# Refining a nanobody against a cyanobacterial DUF5615 protein

The nanobody covered a largely helical surface of its target, a DUF5615 domain-containing protein from Cyanobacteriota. The patch mixed hydrophobic and charged side chains and extended onto neighboring loops and strands.

Target sequence: MSAIRFYLDEDATSKRLLQALRNRGADVLSASEVDMLARSDEQQLVWALEHQRIIFTFNVRDFYRIHSDWLQSGTSHAGIIFGKQEHSIGDQMRGLLRLASIKSAEEMINTVEFLGRWL

Starting nanobody: QVQLQESGGGLVQPGGSLRLSCAASGSISSTSSMGWYRQVPGKERELVATITSKGLKYFADSARGRFTISRGNAKNTVYLQMNNLKPEDTAVYYCWSVDPPRPLPKTWGQGTQVTVSS

Folding the sequences together gives this model.
Amino acid sequence: MSAIRFYLDEDATSKRLLQALRNRGADVLSASEVDMLARSDEQQLVWALEHQRIIFTFNVRDFYRIHSDWLQSGTSHAGIIFGKQEHSIGDQMRGLLRLASIKSAEEMINTVEFLGRWL
Amino acid sequence: QVQLQESGGGLVQPGGSLRLSCAASGSISSTSSMGWYRQVPGKERELVATITSKGLKYFADSARGRFTISRGNAKNTVYLQMNNLKPEDTAVYYCWSVDPPRPLPKTWGQGTQVTVSS
Repeated sequence: MSAIRFYLDEDATSKRLLQALRNRGADVLSASEVDMLARSDEQQLVWALEHQRIIFTFNVRDFYRIHSDWLQSGTSHAGIIFGKQEHSIGDQMRGLLRLASIKSAEEMINTVEFLGRWL
Repeated sequence: QVQLQESGGGLVQPGGSLRLSCAASGSISSTSSMGWYRQVPGKERELVATITSKGLKYFADSARGRFTISRGNAKNTVYLQMNNLKPEDTAVYYCWSVDPPRPLPKTWGQGTQVTVSS
């Protein structure tokens, strides 16, 4: 079982969240750090799959639709975690770290999680 | 340094099949992902399929249901089985690889031509 590694999409990225996660030892990258700004949601999910990272995003509507479409067509993703912008940075950090302490990367394959359940 | 060499391209009639192979030379990581892009002259490269080191697969809409991707046991070879080929599948097909622990640029092969023509 492999440890979870994170990818923050453009809308979910903040310097404070990145630093908070890294200070706690999480392996996290952002869309800006890997030249994925202005990429479609599907392109970001493919990039996350290729790099075996779970995407963290606020965009429930679009990513859930992609998740559903891909499951029906036999295409895989490495996992999606849905957050809410109104959650504090501390809550976002604690939720992500708690999820990562309980679930493996393998358990997140083709799975969506809502961060609120981990707060 | 990893070098990628594609093979298996050629001329095929509509409805036919081809199997592309890509062999990596040098030390390829056990965590690497590999896949295929294609390029029609004068257009941008487009993703066709991806396979991770754990066997997870992605297919572009144009490939779903017709193409399959697989990987050799040593993980230094990737195959693209293309069935029910159509004229719009005509392109140069490029193999690529990336090592997930570090977000380095993809390594690309030299390409192999696939031509689908009646």

Residues are numbered sequentially along each chain, without an antibody numbering scheme. All structures and outcomes here came from computation, and none was measured experimentally.

At the start, all three of the nanobody's binding loops (CDR1, CDR2 and CDR3) converged on the target's Leu49 to Gln52. Each mutant was built on and compared with the reference, meaning the best design up to that point. Swaps always refer to the binder.

## 1. Positions 52, 56 and 59

Three CDR2 swaps came together: threonine 52 to phenylalanine, leucine 56 to glutamine and phenylalanine 59 to glutamine. Thr52 had rested on target Leu49, Leu56 on target Leu49, Ser76 and Ile109, and Phe59 had grazed target Thr75.

The mutant was predicted to bind much worse, and it could not be placed reliably on the target. The phenyl ring may have crowded target Leu49, though no single swap could be blamed.

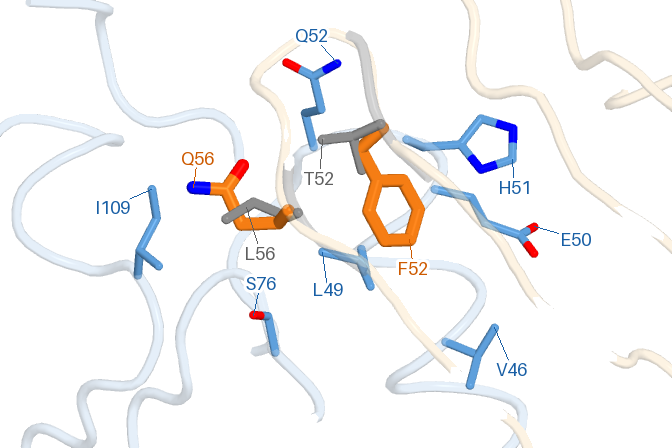
Threonine 52 to phenylalanine and leucine 56 to glutamine, overlaid on the reference pose near target Leu49, Ser76 and Ile109, with old side chains gray, new ones orange and target residues blue. These views use one predicted model apiece and draw its polar contacts as dashes; the text follows the consensus of the predictions, so the two can differ.

## 2. Position 50

The lone swap was threonine 50 to valine in CDR2. The threonine had packed against target Glu50 and hydrogen-bonded to it.

This was expected to enhance affinity, and the mutant became the reference. Valine, similar in shape but without a hydroxyl, kept only the packing. Perhaps the hydrogen bond had not repaid the cost of stripping water from that hydroxyl.

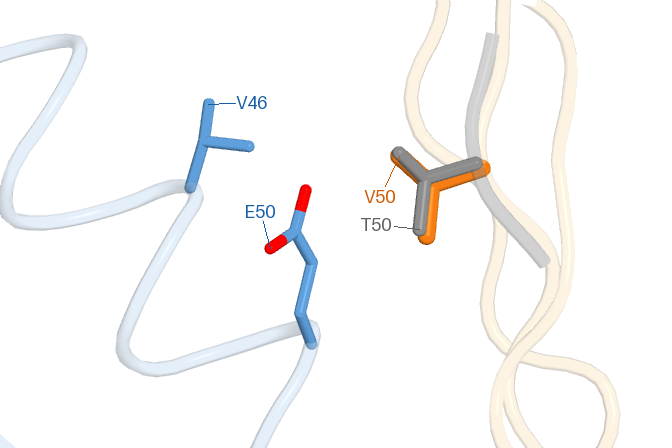
Threonine 50 to valine, beside target Val46 and Glu50.

## 3. Positions 53, 56 and 100

This mutant combined serine 53 to glycine, leucine 56 to phenylalanine and proline 100 to glutamate. Ser53 had hydrogen-bonded to target Gln52, Leu56 had lain against target Leu49, Ser76 and Ile109, and Pro100 in CDR3 against target His51 and Gln52.

It was a far poorer predicted binder, with no trustworthy pose. Removing a hydroxyl and a proline may have loosened both loops around target Gln52.

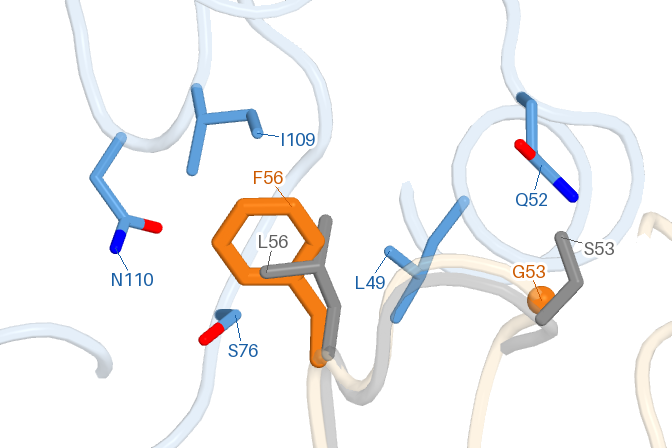
Leucine 56 to phenylalanine and serine 53 to glycine, overlaid on the reference pose near target Leu49, Gln52 and Ile109.

## 4. Positions 57, 100 and 103

The swaps were lysine 57 to threonine, proline 100 to asparagine and proline 103 to asparagine. Lys57 had shared a backbone hydrogen bond with target Ser76. Pro100 had leaned on target His51 and Gln52, and Pro103 on target Leu29.

Together they were expected to reduce affinity sharply, and the binding mode became uncertain. Proline restrains the backbone, so removing two may have left CDR3 too flexible.

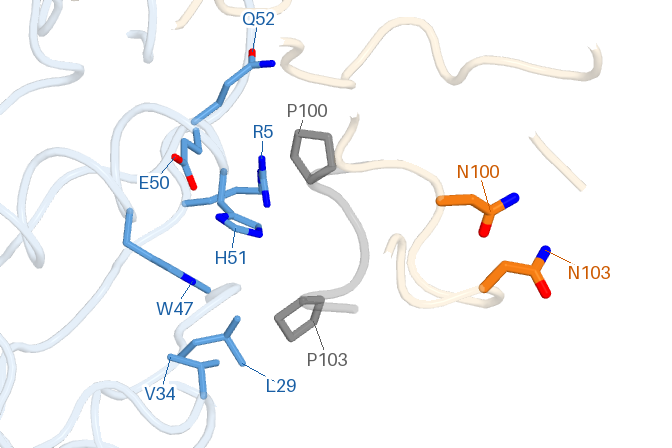
Prolines 100 and 103 to asparagine, overlaid on the reference pose near target Leu29, His51 and Gln52.

## 5. Positions 56, 103 and 104

Here leucine 56 to asparagine joined proline 103 to aspartate and leucine 104 to aspartate. Leu56 had touched target Leu49, Ser76 and Ile109, Pro103 had touched target Leu29, and Leu104 had no consistent partner.

The mutant was predicted to bind better, so all three swaps entered the reference. Asp103 formed salt bridges with target Arg5 and Arg53, hydrogen-bonded to target His51 and stayed against target Leu29. Asn56 kept only target Ile109, and Asp104 brushed target His51. Elsewhere, polar links to target Ser2 and Glu42 disappeared. Placing an acid between the arginines plausibly outweighed those losses, although this mutant alone could not separate the swaps.

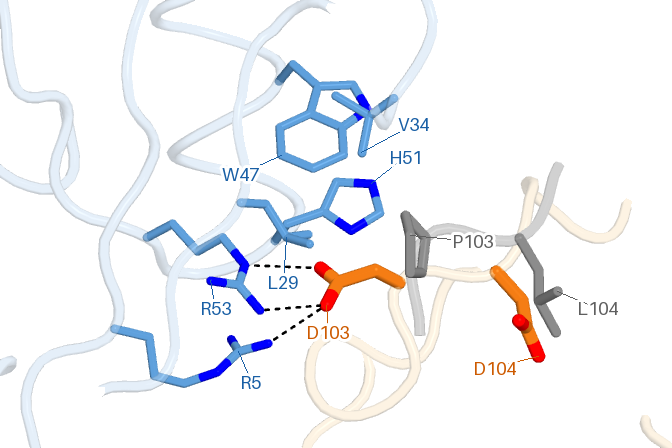
Proline 103 and leucine 104 to aspartate, near target Arg5, Leu29, His51 and Arg53.

## 6. Position 33

In CDR1, the swap was serine 33 to arginine. The serine had nestled against target Glu50 and hydrogen-bonded to its backbone.

Predicted binding was much worse, and no credible complex emerged. Arginine complements glutamate in charge, but it was probably too long for a spot so close to the target's backbone.

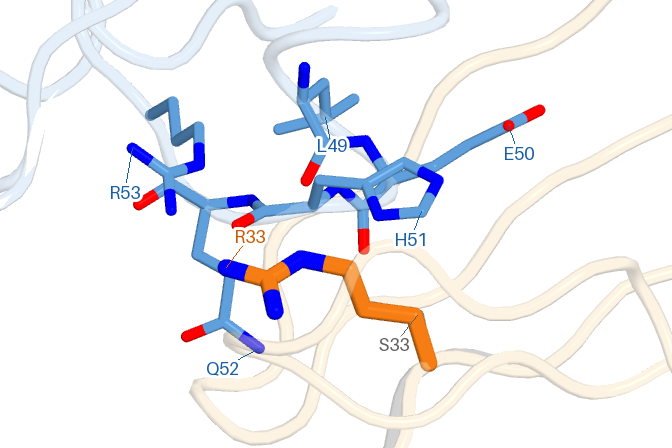
Serine 33 to arginine, overlaid on the reference pose near target Leu49, Glu50 and His51.

## 7. Position 101

The CDR3 swap proline 101 to aspartate replaced a residue that had only skimmed target Arg5.

It was expected to reduce affinity greatly. Asp101 did form a salt bridge with target Arg5, but the binder lost its Val98 contact with target Glu50, its Asp103 contact with target Leu29 and its Arg64 hydrogen bond to target Ser73. The proline's shaping of the loop may have mattered more than an extra charge pair.

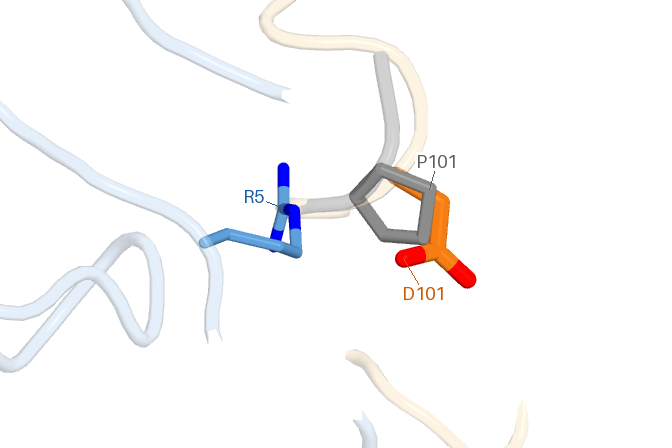
Proline 101 to aspartate, beside target Arg5.

## 8. Positions 33, 54 and 103

This mutant carried serine 33 to threonine, lysine 54 to leucine and aspartate 103 to serine. Ser33 had bonded to the backbone of target Glu50, Lys54 had paired with target Glu106, and Asp103 with target Arg5 and Arg53.

The result was a much poorer predicted binder. Thr33 preserved serine's contacts, but Leu54 merely lay against target Glu106, and Ser103 hardly reached its neighbors. The missing salt bridges were the likeliest cause.

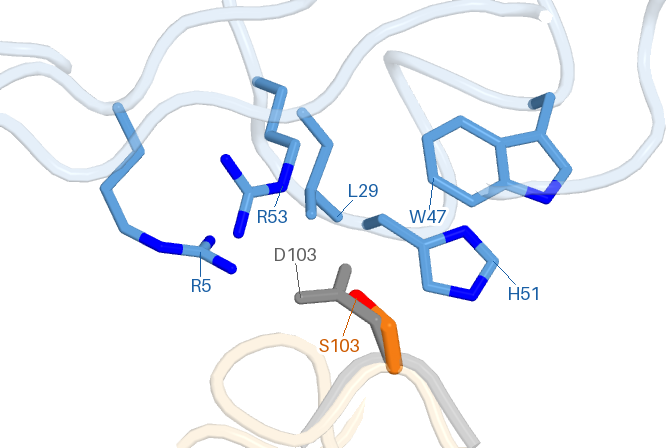
Aspartate 103 to serine, near target Arg5, His51 and Arg53.

## 9. Positions 50, 56 and 100

Valine 50 to threonine accompanied asparagine 56 to isoleucine and proline 100 to glycine. Val50 had touched target Glu50, and Asn56 target Ile109. Pro100 had packed against target His51 and Gln52, its backbone bonded to target Arg5.

This combination was predicted to bind far worse. Thr50 regained its hydrogen bond, and Ile56 added target Leu49. However, Gly100 kept only a backbone bond, now to target His51, while binder Pro101 took over the bond to target Arg5 and Val98 lost its packing. A rearranged CDR3 probably contributed, along with the return of the less favored threonine.

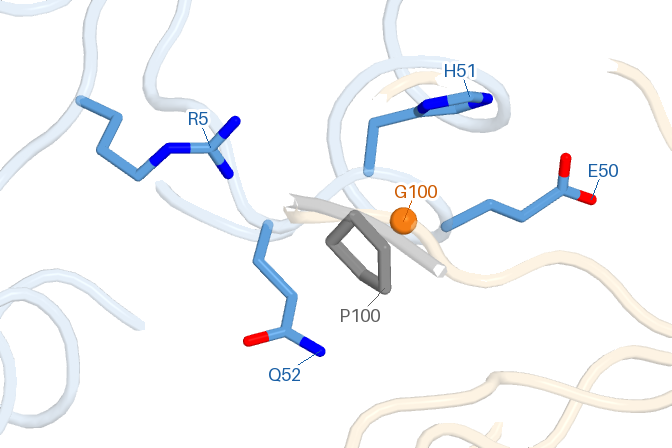
Proline 100 to glycine, near target Arg5, His51 and Gln52.

## 10. Positions 52, 57 and 104

The swaps were threonine 52 to asparagine, lysine 57 to arginine and aspartate 104 to tyrosine. The old residues had, respectively, packed against target Leu49, bonded to the backbone of target Ser76 and grazed target His51.

Expected affinity fell steeply. Asn52 traded packing for a hydrogen bond to the backbone of target Leu49, while Arg57 and Tyr104 kept their predecessors' contacts. Binder Lys54 gained a bond to target Ser2, and Arg64 lost one to target Ser73. These modest changes did not clearly explain so large a drop.

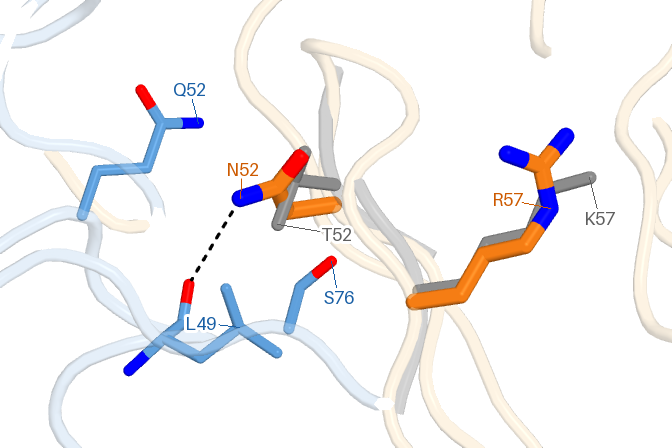
Lysine 57 to arginine and threonine 52 to asparagine, near target Leu49, Gln52 and Ser76.

## 11. Positions 50, 56 and 98

Valine 50 to threonine and asparagine 56 to leucine restored starting residues, alongside valine 98 to arginine. Val50 had contacted target Glu50, Asn56 target Ile109, and Val98 target Glu50 and His51.

The mutant was predicted to bind much worse and had no dependable pose. Both restored residues had been compatible with the starting pose, so suspicion fell on the bulky arginine, without proof.

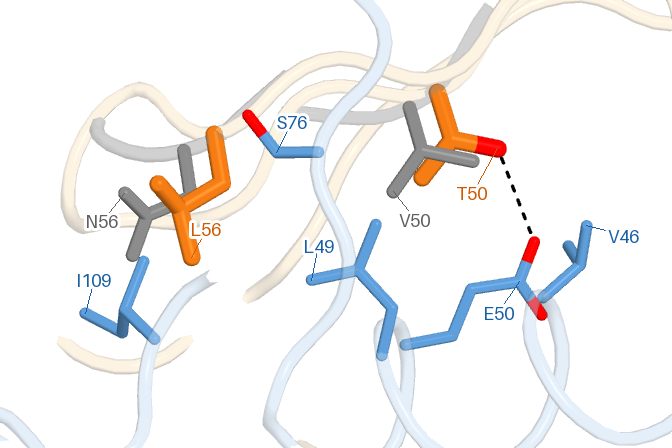
Asparagine 56 to leucine and valine 50 to threonine, near target Leu49, Glu50 and Ile109.

## 12. Position 103, asparagine

The only swap was aspartate 103 to asparagine, at the residue linking target Arg5, Arg53, His51 and Leu29.

It was expected to reduce affinity substantially. Asn103 retained just the contact with target Leu29, and binder Arg64 lost its bond to target Ser73. Because asparagine is nearly the same size as aspartate but neutral, this pointed to the charge as the important feature.

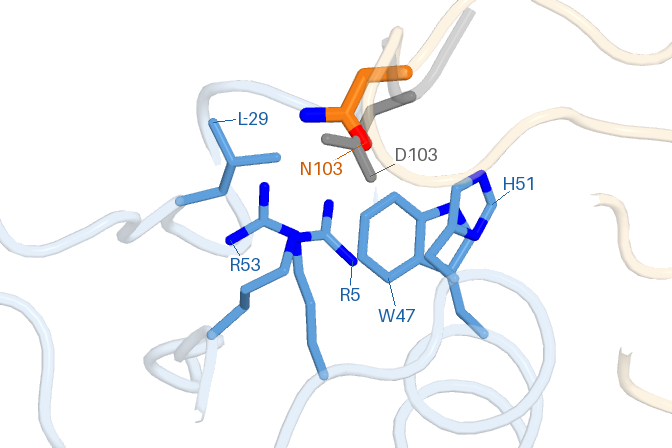
Aspartate 103 to asparagine, near target Arg5, Leu29 and Arg53.

## 13. Position 103, lysine

Aspartate 103 to lysine reversed the charge that had faced target Arg5 and Arg53.

This mutant was a far poorer predicted binder, and its position on the target was unresolved. The arginines presumably repelled the lysine.

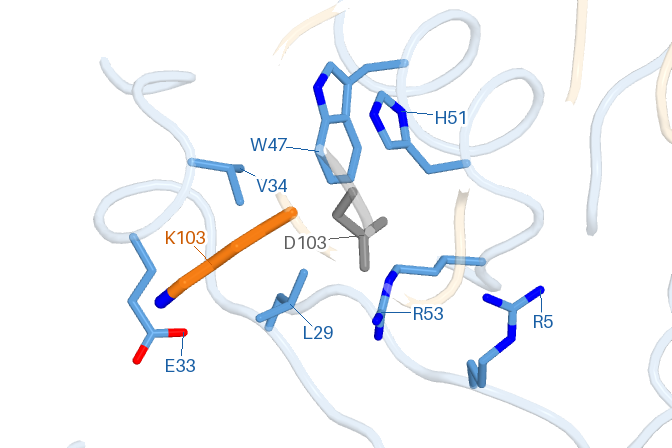
Aspartate 103 to lysine, near target Arg5, His51 and Arg53.

## 14. Position 103, leucine

With aspartate 103 to leucine, a hydrocarbon replaced the acid that had bridged the target's arginines and touched its Leu29.

Much worse binding was predicted. Leu103 still met target Leu29, but the nanobody shifted, losing contacts through Arg64 and Val98. Hydrophobic packing apparently could not substitute for the salt bridges.

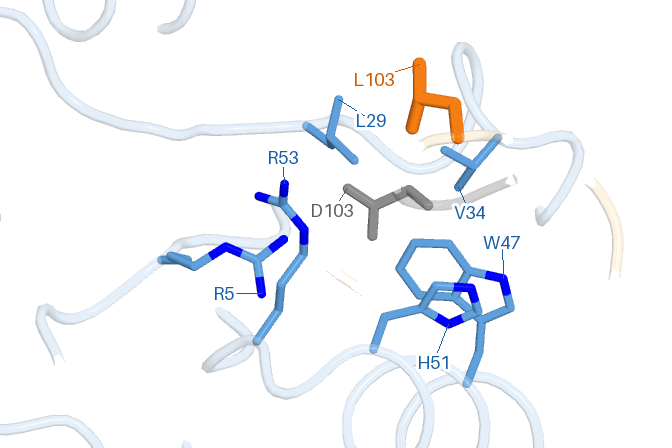
Aspartate 103 to leucine, near target Arg5, Leu29 and Arg53.

## 15. Positions 58, 59 and 103

This mutant combined tyrosine 58 to asparagine, phenylalanine 59 to asparagine and aspartate 103 to phenylalanine. Tyr58 had covered target Val46, Trp70 and Thr75, Phe59 had brushed target Thr75, and Asp103 had engaged the target's arginines.

The swaps were expected to reduce affinity severely, and no convincing pose was found. Losing the acid could have sufficed, so the value of the aromatic rings remained unclear.

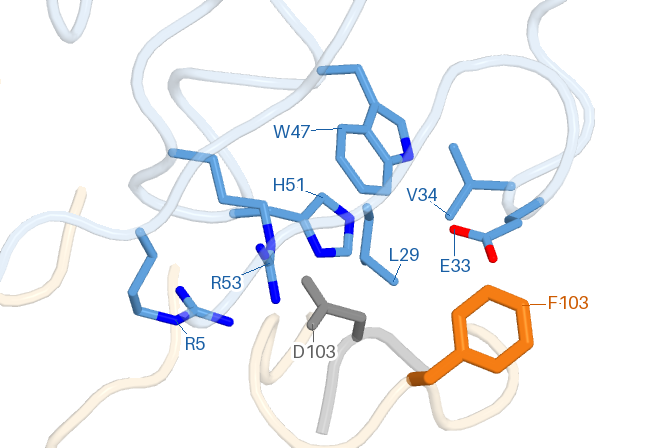
Aspartate 103 to phenylalanine, overlaid on the reference pose near target Arg5, Leu29 and Arg53.

## 16. Position 57

The swap lysine 57 to leucine altered a CDR2 residue that had held target Ser76 through its backbone.

The mutant was predicted to bind worse. That hydrogen bond survived, so the contacts offered no explanation.

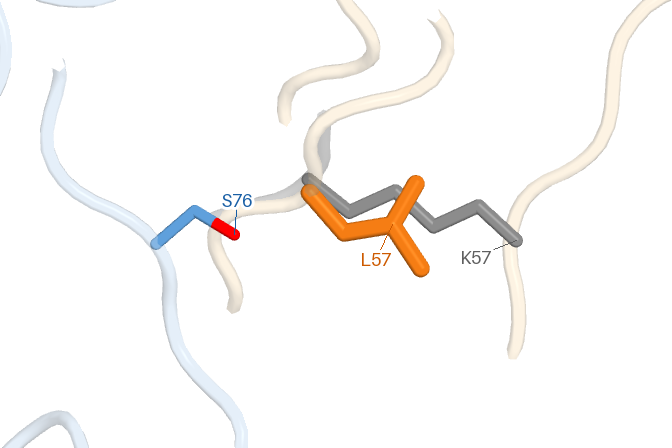
Lysine 57 to leucine, beside target Ser76.

## 17. Positions 54, 56 and 98

The swaps were lysine 54 to arginine, asparagine 56 to leucine and valine 98 to arginine. Lys54 had paired with target Glu106, Asn56 had touched target Ile109, and Val98 target Glu50 and His51.

They yielded a much poorer predicted binder, despite many new contacts. Arg54 kept the salt bridge and reached target Ser2 and Gln52, Leu56 recovered its original packing, and Arg98 paired with target Glu50 and bonded to target His51. Links to target Glu42 returned, but binder Asp61 also came close to that like charge, and Ser33 and Asp103 lost packing. The larger side chains may have disturbed the central fit.

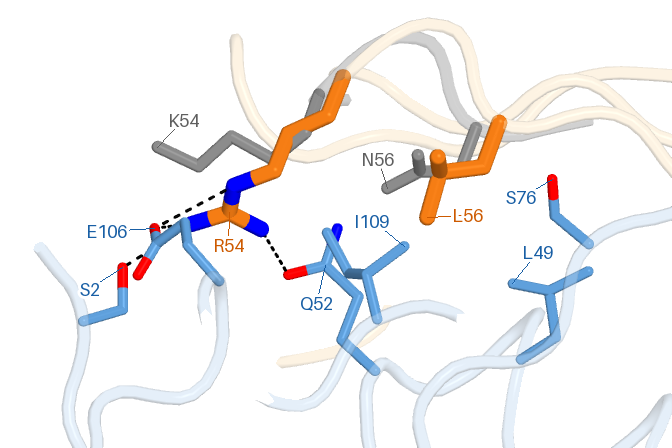
Lysine 54 to arginine and asparagine 56 to leucine, near target Gln52, Glu106 and Ile109.

## 18. Position 103, proline

Aspartate 103 to proline put the starting residue back where the acid had engaged target Arg5, Arg53 and His51.

Predicted binding was far worse. Pro103 touched only target Leu29, and the pose moved: binder Tyr37 reached target Glu50 as Ser33 and Val50 lost their packing there. Since Asn56 and Asp104 remained, this supported Asp103 as the main source of the gain in mutant 5.

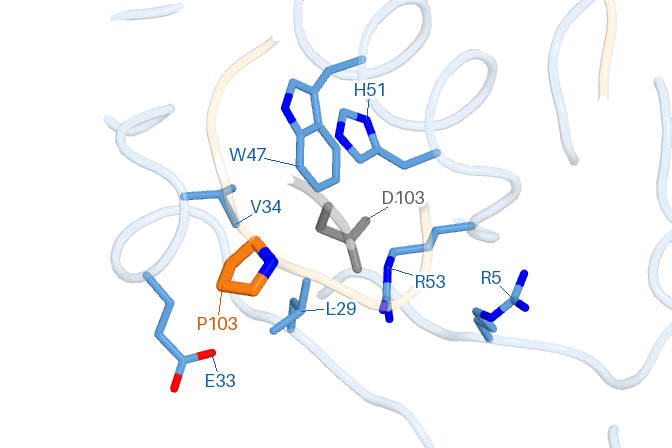
Aspartate 103 to proline, near target Arg5, Leu29 and Arg53.

## The resulting design and what this target favors

The best design was mutant 5, carrying threonine 50 to valine, leucine 56 to asparagine, proline 103 to aspartate and leucine 104 to aspartate. It had a confidently modelled interface and was predicted to bind far better than the starting nanobody.

Final nanobody: QVQLQESGGGLVQPGGSLRLSCAASGSISSTSSMGWYRQVPGKERELVAVITSKGNKYFADSARGRFTISRGNAKNTVYLQMNNLKPEDTAVYYCWSVDPPRDDPKTWGQGTQVTVSS

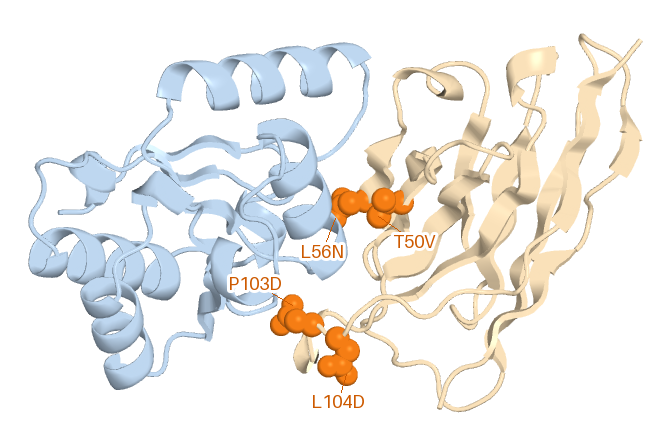
The final complex, with the target pale blue, the binder pale orange and the side chains that differ from the start as orange spheres.

Above all, the predictions favored a negative charge at binder position 103, facing target Arg5 and Arg53. Every neutral or positive replacement of that aspartate fared much worse. Around target Glu50, they favored compact residues: valine at binder position 50, a small hydroxyl side chain at 33 and, less certainly, valine at 98.

The favored design also kept binder Thr52 on target Leu49, Lys54 paired with target Glu106, Tyr58 over target Val46 and Trp70, and Pro100 against target His51, though none was tested alone. Single swaps supported keeping binder Lys57 and Pro101, even though their side chains touched little or nothing.

The predictions argued against crowding target Glu50 with arginine, removing binder prolines 100 or 101, and adding a salt bridge at the expense of existing packing.